User: The target is a CASTOR ACT domain-containing protein from Methanomassiliicoccales: MILHRSAPLYLHRLRPGDVLPEDRLAVIDEGDEVTVISGRAGGSGPYARITLGPFRLDLVGIMARASSALAREGIPIFVISSYRYDHILVPLERAEEAVRCLASIGLDED

The starting binder is a nanobody: EVKLVESGGGLVQPGGSLRLSCAASGFTGKIFYMGWYRQTPGKQRDLVADIFGGGSTNYGDSVKGRFTISRDNTKNTVYLQMNSLKPEDTAVYYCAAEAWRSEPKLYWGQGTQVTVSS

Predicted starting complex, target first:
């Protein structure tokens, strides 16, 4: 199982109809609020992005293991899944700790 | 093969300037992200400055106002202009890059030493 460090990003809380920042990883539209994960500074961040995958969609248990390990170390996370990858955001200053934590349960950096 | 080649490091006196360059090659897609990090022994790599494909730039607090990141869109090359250098800026500086389209992974250069000392 392989983990990658990926480009750090920021988490934005926007209103419906706001212009979305460029350099976006994800947009979550909840109708009365829009969450955007992007490279544009502002909002909350910066976050290190730790990416697990690629996976088949029917693979189970990986995020349960990863999130449990990070929680035991008190590392806050924000997680979003794409078709092939799980993206775990952690505070940038906790990135190396998070990578070591995940390595300790067999999720080694590539 | 993906390759990142840093250049421009060296020894400089406090208050001096250096310009770092990083040339990226071997990527199969557009480059989404290029950034500069620095590391001193026993510490993690710290973000110095980065630039995204859409133009977003970010700076670490300790370098804001002194360092400027820029890119040459035609050469897949990122630059770090470092002015008003301080002894605290002494570190190995690493270039990092990530491409779009199914490659959510930072690639790293070998590093270039910057030493600020009288």
């Amino acid at each position: 199982m392989i983990l990658h460090r990926s480009a750090p990003l920021y988490l934005h809380r926007l209103r419906p109809g706001d212009v979305l920042p460029e350099d976006r990883l994800a947009v979550i539209d909840e109708g009365d609020e829009v969450t955007v994960i992007s490279g544009r500074a502002g909002g909350s961040g910066p976050y290190a992005r730790i990416t697990l995958g690629p996976f088949r969609l029917d693979l189970v248990g990986i995020m349960a293991r990863a999130s449990s390990a990070l929680a035991r170390e008190g590392i806050p996370i924000f997680v979003i899944s794409s078709y092939r990858y799980d993206h775990i955001l952690v505070p940038l200053e906790r990135a190396e700790e998070a990578v070591r934590c995940l390595a300790s349960i067999g999720l080694d950096e590539d | 093969e993906v390759k990142l080649v840093e250049s421009g490091g060296g020894l400089v006196q406090p208050g001096g300037s250096l310009r770092l360059s990083c040339a990226a090659s071997g990527f199969t897609g557009k480059i989404f992200y290029m950034g500069w990090y620095r590391q001193t022994p026993g510490k993690q790599r710290d973000l110095v400055a980065d630039i995204f494909g859409g133009g977003s730039t970010n700076y670490g607090d300790s370098v804001k106002g002194r360092f400027t990141i820029s890119r040459d869109n035609t050469k897949n090359t990122v630059y770090l202009q470092m002015n008003s250098l301080k002894p605290e800026d002494t570190a190995v500086y690493y270039c990092a890059a990530e491409a779009w389209r199914s490659e959510p992974k930072l690639y790293w250069g070998q590093g270039t030493q910057v030493t600020v000392s009288s």

Where do they meet?

Advisor: Numbering each chain sequentially, the nanobody's CDR3 runs along target His4 to Ala7 and reaches Arg49, Thr51 and Tyr85. CDR1 and CDR2 cover target Ala7 to Tyr10, Asp23 and the Gly39 to Ala41 loop. All structures and binding effects here come from computation rather than experiment.

User: Binder Tyr33 rests against target Ala7 and Pro8. Tell me what Tyr33→Trp does to affinity.

Advisor: It lowers predicted affinity. Tryptophan keeps Ala7 but loses Pro8, and binder Asn58 and Glu98 lose hydrogen bonds to the target backbone. The larger ring probably fits poorly.

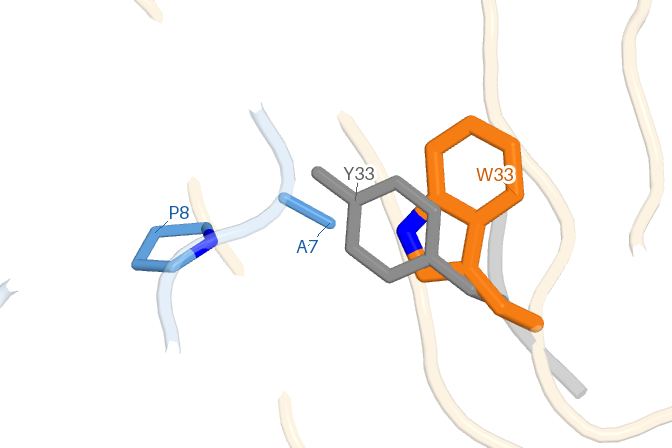
Tyr33→Trp beside target Ala7 and Pro8, with the old side chain gray, the new one orange and the target blue. Dashes in these pictures mark polar contacts in a single prediction; some don't hold up in repeat predictions, and the text doesn't count them.

User: Binder Glu98 touches target Ser6, hydrogen-bonds to Ala7's backbone and salt-bridges Arg49. Could you tell me whether Glu98→Lys improves affinity?

Advisor: No, predicted affinity drops sharply, and the mutant cannot be placed reliably. Lysine likely turns attraction to Arg49 into repulsion.

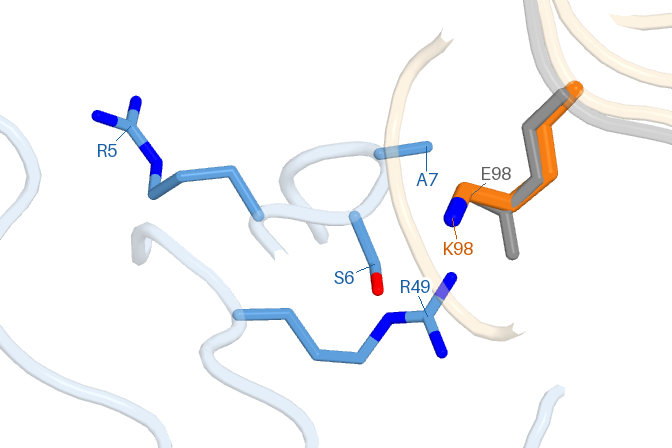
Glu98→Lys overlaid on the parent pose, near target Ala7 and Arg49.

User: Binder Ser56 hydrogen-bonds to target Asp23 and touches Arg40. How does Ser56→Asp affect the favourability of binding?

Advisor: It is predicted to be about the same. The Arg40 contact stays and the Asp23 bond goes, while binder Phe32 gains target Ala7 and binder Asn58 loses target Ala41. These changes may offset one another, and the parent sequence stands.

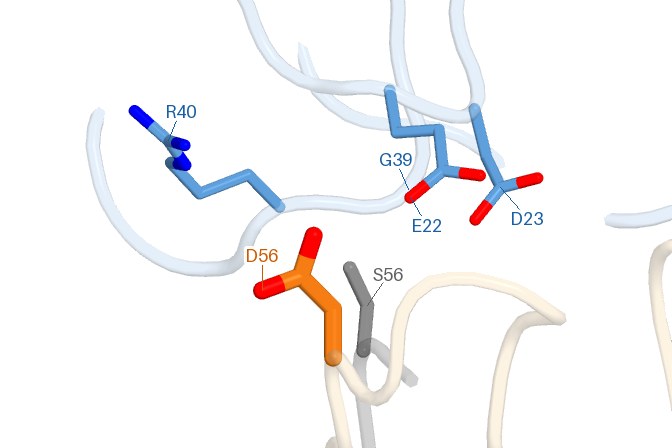
Ser56→Asp near target Asp23 and Arg40.

User: Binder Phe52 contacts target Leu9, Asp23 and Gly39. Binder Leu106 lies along target Arg5 to Ala7, pairing backbones with Arg5. Would Phe52→Met with Leu106→Arg tighten or loosen the grip?

Advisor: Loosen it greatly, by prediction, leaving no dependable pose. Losing the ring or placing a positive charge near Arg5 could be responsible.

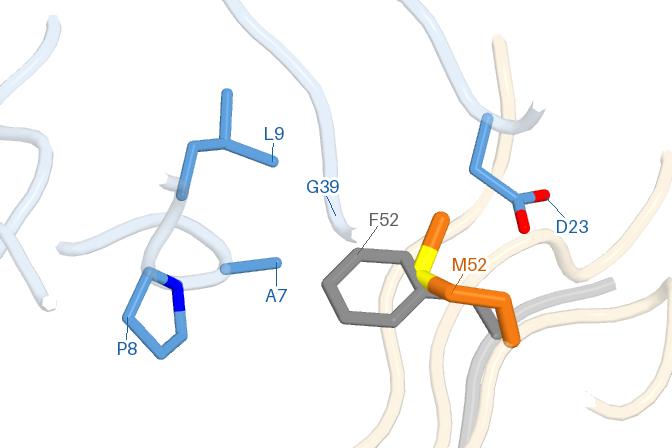
Phe52→Met overlaid on the parent pose, near target Leu9, Asp23 and Gly39.

User: Binder Pro104 sits against target Thr51 and Tyr85, its backbone hydrogen-bonded to Ser6. Is Pro104→Tyr expected to bind less well than the parent sequence?

Advisor: Yes, far weaker binding is predicted, with uncertain placement. Tyrosine may be too bulky for the space proline fills.

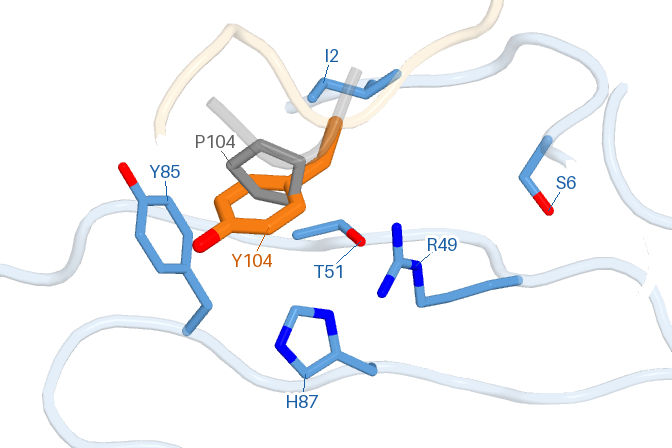
Pro104→Tyr near target Thr51, Tyr85 and His87.

User: Binder Asn58 touches target Tyr10 and hydrogen-bonds to the Gly39 and Ala41 backbones, while binder Trp100 grazes target Arg24. Is the Asn58→Tyr, Trp100→Arg mutant the better binder?

Advisor: Yes, predicted better, and it becomes the parent sequence. Tyr58 lies against target Tyr10 and Pro46, and Arg100 hydrogen-bonds to Arg24's backbone. Binder Pro104 gains target His87, though binder Ser56 loses its bond to target Asp23. Ring packing, the new hydrogen bond or both may explain the gain.

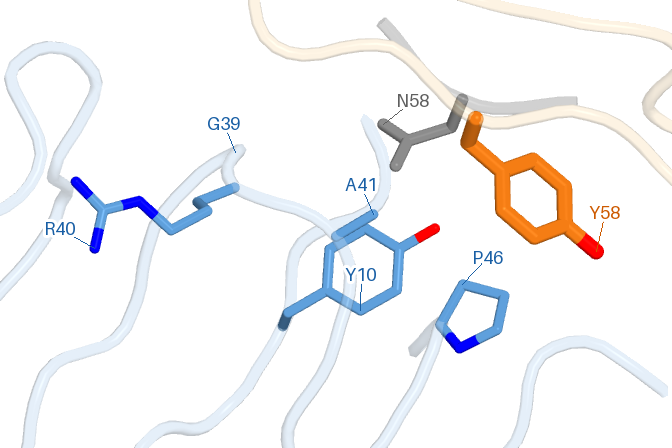
Asn58→Tyr near target Tyr10 and Pro46.

User: Binder Leu106 still follows target Arg5 to Ala7. What does Leu106→Ile do to affinity?

Advisor: It lowers predicted affinity greatly, and no trustworthy pose emerges. Isoleucine branches closer to the main chain, which may disturb the backbone pairing with Arg5.

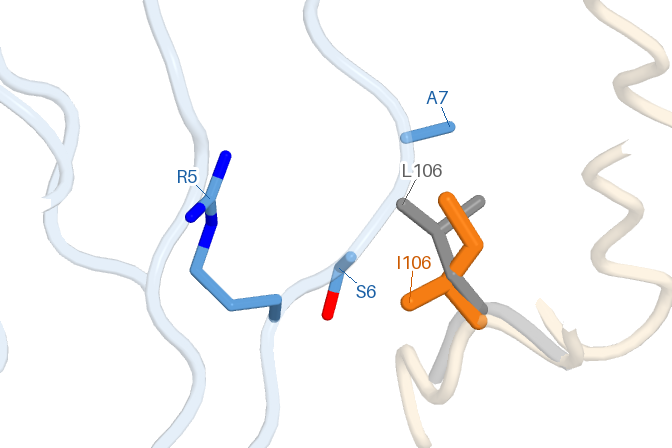
Leu106→Ile overlaid on the parent pose, beside target Arg5, Ser6 and Ala7.

User: Binder Gly54's backbone hydrogen-bonds to target Asp23, and binder Tyr58 meets target Tyr10 and Pro46. Does Gly54→Thr with Tyr58→Phe improve affinity?

Advisor: No, computed affinity drops steeply, and the pose is uncertain. The CDR2 turn may need glycine's flexibility, but the lost tyrosine hydroxyl could also matter.

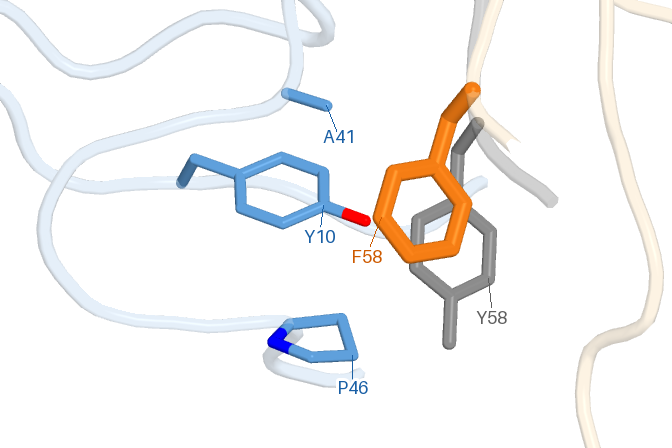
Tyr58→Phe near target Tyr10, Ala41 and Pro46.

User: Binder Phe32 leans on target Leu9 and Asp23. How does Phe32→Arg affect the favourability of binding?

Advisor: It goes far down in the prediction, with no reliable placement. Any attraction to Asp23 apparently cannot replace the ring's packing.

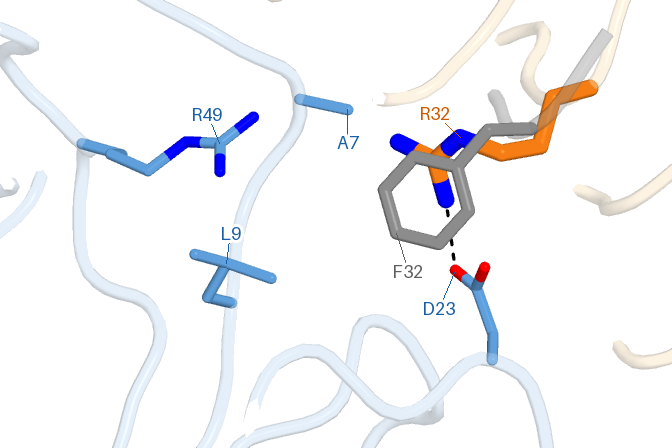
Phe32→Arg near target Leu9, Asp23 and Arg49.

User: Binder Lys105 touches target His4. Would Lys105→Arg tighten or loosen the grip?

Advisor: Tighten it, as modelled, so the mutation is carried forward. Arginine keeps the His4 contact, and binder Pro104 gains a backbone hydrogen bond to target Thr51. The broader side chain may help seat CDR3.

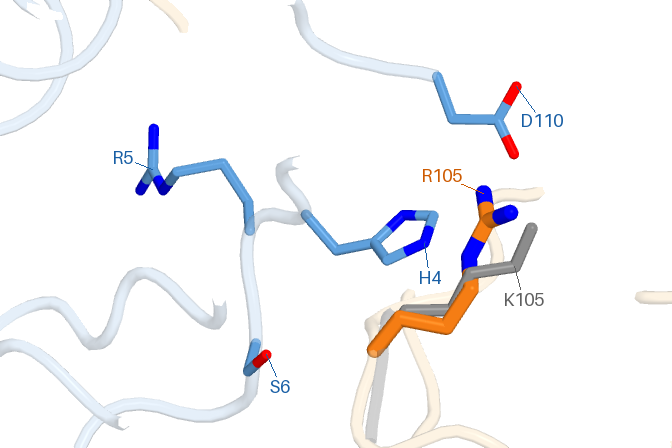
Lys105→Arg near target His4 and Asp110.

User: Binder Pro104 now nestles among target Thr51, Tyr85 and His87, with backbone bonds to Ser6 and Thr51. Would one expect Pro104→Leu to bind less well?

Advisor: Yes, much weaker binding is expected, without a credible pose. Hydrophobicity alone seems insufficient, so proline's compactness or rigidity probably matters.

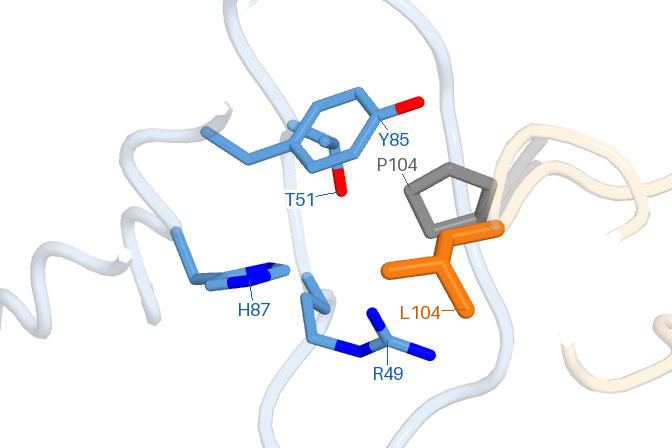
Pro104→Leu near target Thr51, Tyr85 and His87.

User: Binder Phe52 contacts target Leu9, Asp23 and Gly39, and binder Tyr58 contacts target Pro46. Is the Phe52→Tyr, Tyr58→Asn mutant the better binder?

Advisor: No, predicted worse. Tyr52 hydrogen-bonds to target Pro8's backbone but loses Leu9, while Asn58 bonds to target Tyr10 but loses Pro46. Binder Ser56 and Pro104 also lose hydrogen bonds. The new polar contacts seemingly fail to repay these losses, though neither mutation can be blamed alone.

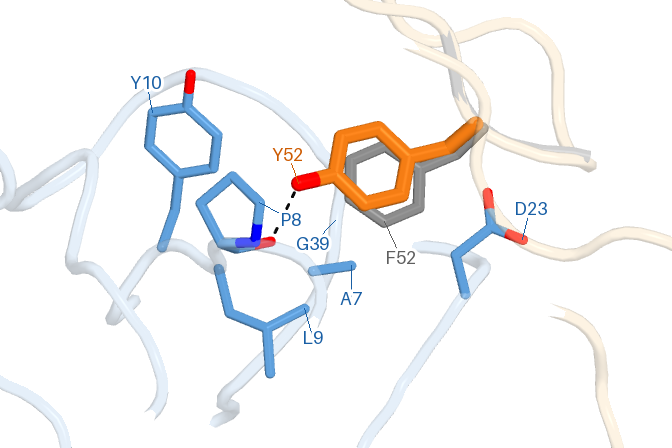
Phe52→Tyr near target Pro8, Leu9 and Asp23.

User: Binder Asp50 only brushes target Pro8. Tell me what Asp50→Phe does to affinity.

Advisor: It raises predicted affinity and joins the parent sequence. The ring settles against target Pro8, Tyr10 and Pro46, a largely nonpolar patch that likely suits it better than a carboxylate.

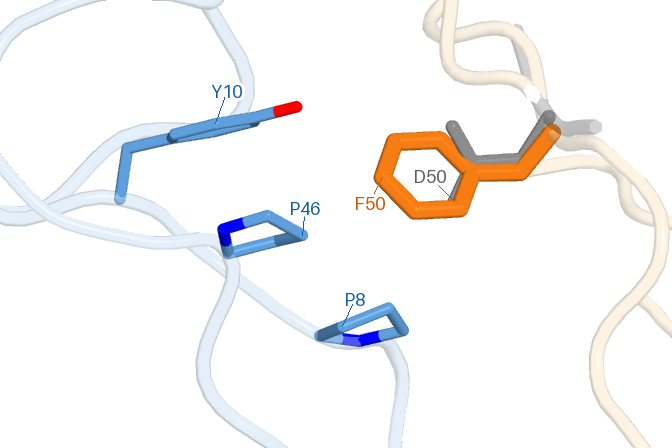
Asp50→Phe near target Pro8, Tyr10 and Pro46.

User: Binder Tyr58 now touches target Pro46 and Leu92. Does Tyr58→Arg improve affinity?

Advisor: No, predicted affinity drops. Arginine keeps Pro46 but loses Leu92, and binder Phe32 loses target Leu9. A ring probably covers this nonpolar surface better than a flexible, charged chain.

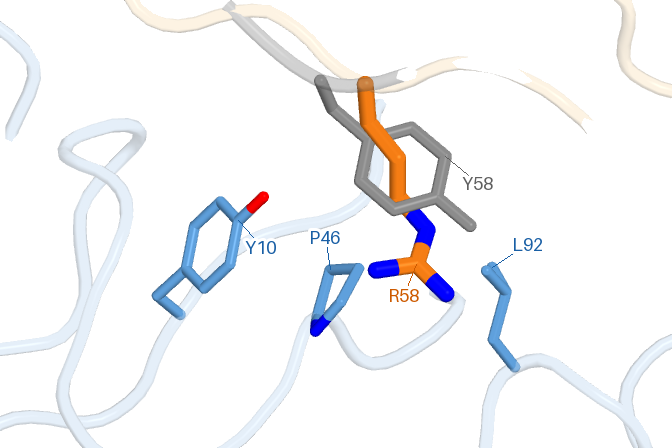
Tyr58→Arg near target Tyr10, Pro46 and Leu92.

User: Binder Thr57 skims target Tyr10 and Ala41, while binder Glu98 holds target Ala7 and Arg49. How does Thr57→Phe with Glu98→Trp affect the favourability of binding?

Advisor: It is computed to fall a long way, leaving the pose unresolved. Losing the salt bridge is a plausible cause, as with Glu98→Lys, although bulk at either position could contribute.

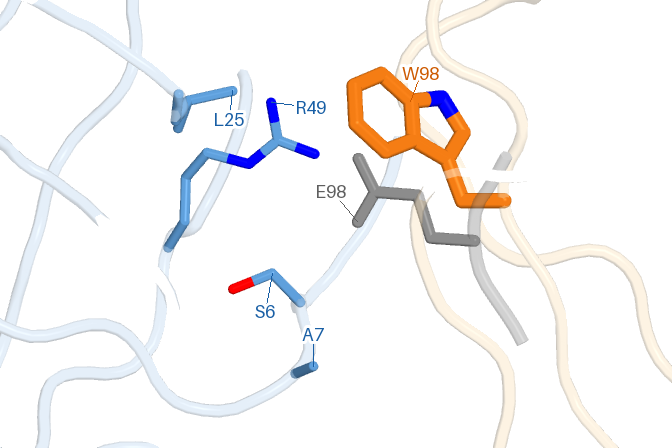
Glu98→Trp near target Ala7 and Arg49.

User: Binder Tyr33 covers target Ala7 and Pro8, and binder Pro104 engages target Ser6, Thr51, Tyr85 and His87. Would Tyr33→Ile with Pro104→Ala tighten or loosen the grip?

Advisor: Loosen it severely, as modelled. The pose shifts, and Ile33 retains only Ala7. Ala104 loses His87, and its backbone bonds switch to target His4 and Tyr85. Either lost ring may have helped hold the binder in position.

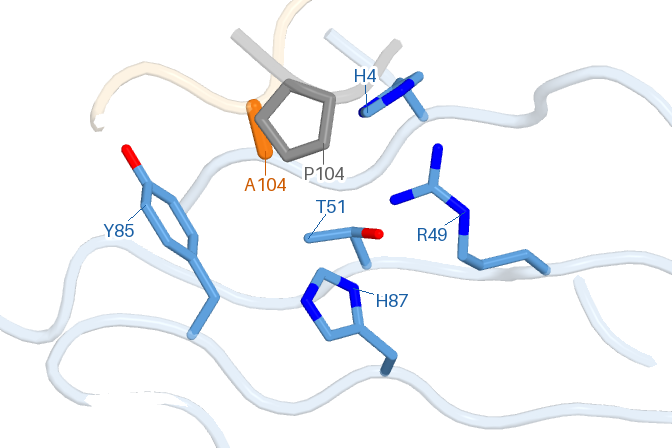
Pro104→Ala near target His4, Thr51 and Tyr85.

User: Binder Tyr33 meets target Ala7 and Pro8, and binder Phe50 meets target Pro8, Tyr10 and Pro46. Is weaker binding predicted for Tyr33→Ile with Phe50→Met?

Advisor: Yes, far weaker binding is predicted. The binder shifts, both new side chains touch only target Ala7, and framework contacts with target Leu92 and Glu96 disappear. Removing both rings around Pro8 probably costs an anchor.

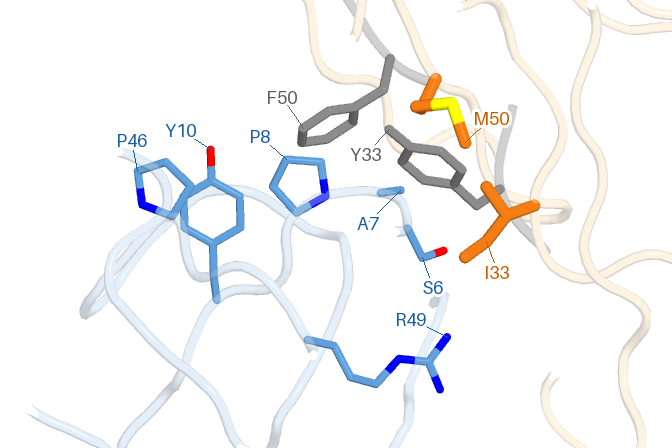
Tyr33→Ile and Phe50→Met near target Ala7, Pro8, Tyr10 and Pro46.

User: Binder Thr57 scarcely reaches target Tyr10 and Ala41. Is the Thr57→Ser mutant the better binder?

Advisor: No, predicted comparable, so threonine stays. Serine makes the same marginal contacts, suggesting that the methyl group adds little.

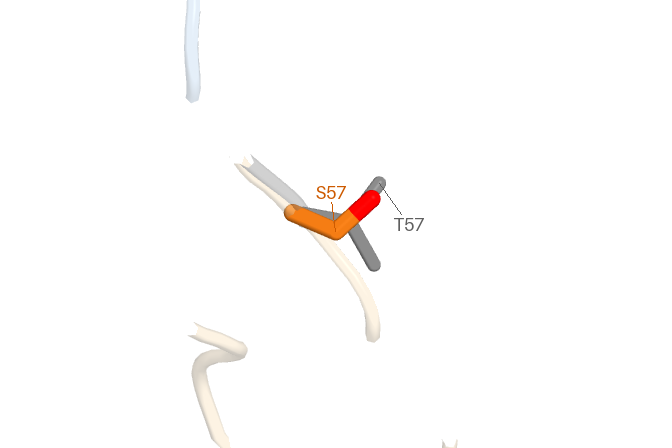
Thr57→Ser, with no target residue close enough to draw.

User: Which design comes out best?

Advisor: The one carrying Asp50→Phe, Asn58→Tyr, Trp100→Arg and Lys105→Arg has a confidently modelled interface and is predicted to bind far better than the start: EVKLVESGGGLVQPGGSLRLSCAASGFTGKIFYMGWYRQTPGKQRDLVAFIFGGGSTYYGDSVKGRFTISRDNTKNTVYLQMNSLKPEDTAVYYCAAEARRSEPRLYWGQGTQVTVSS

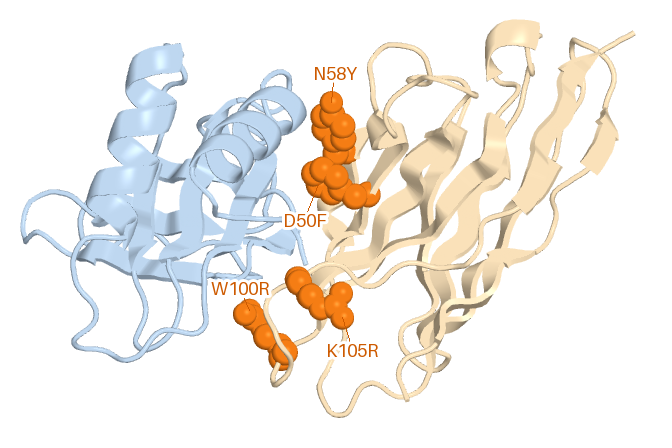
The final complex, with the target pale blue, the binder pale orange and the mutated side chains as orange spheres.

User: What does this target want from a binder?

Advisor: The predictions favour aromatic rings over target Ala7 to Tyr10 and Pro46, supplied by binder Phe32, Tyr33, Phe50 and Tyr58. They also support keeping binder Phe52 and Gly54 beside target Asp23, though only through paired mutations.

In CDR3, they favour acidic Glu98 facing target Arg49, compact Pro104 against target Thr51, Tyr85 and His87, Arg105 beside target His4, and Leu106 along target Arg5. Binder Arg100 may help by reaching target Arg24's backbone.

Binder positions 56 and 57 appear to tolerate small substitutions. The predictions argue against positive charge at binder positions 32, 58 or 98, tryptophan at 33, larger side chains at 104, and branching next to the backbone at 106.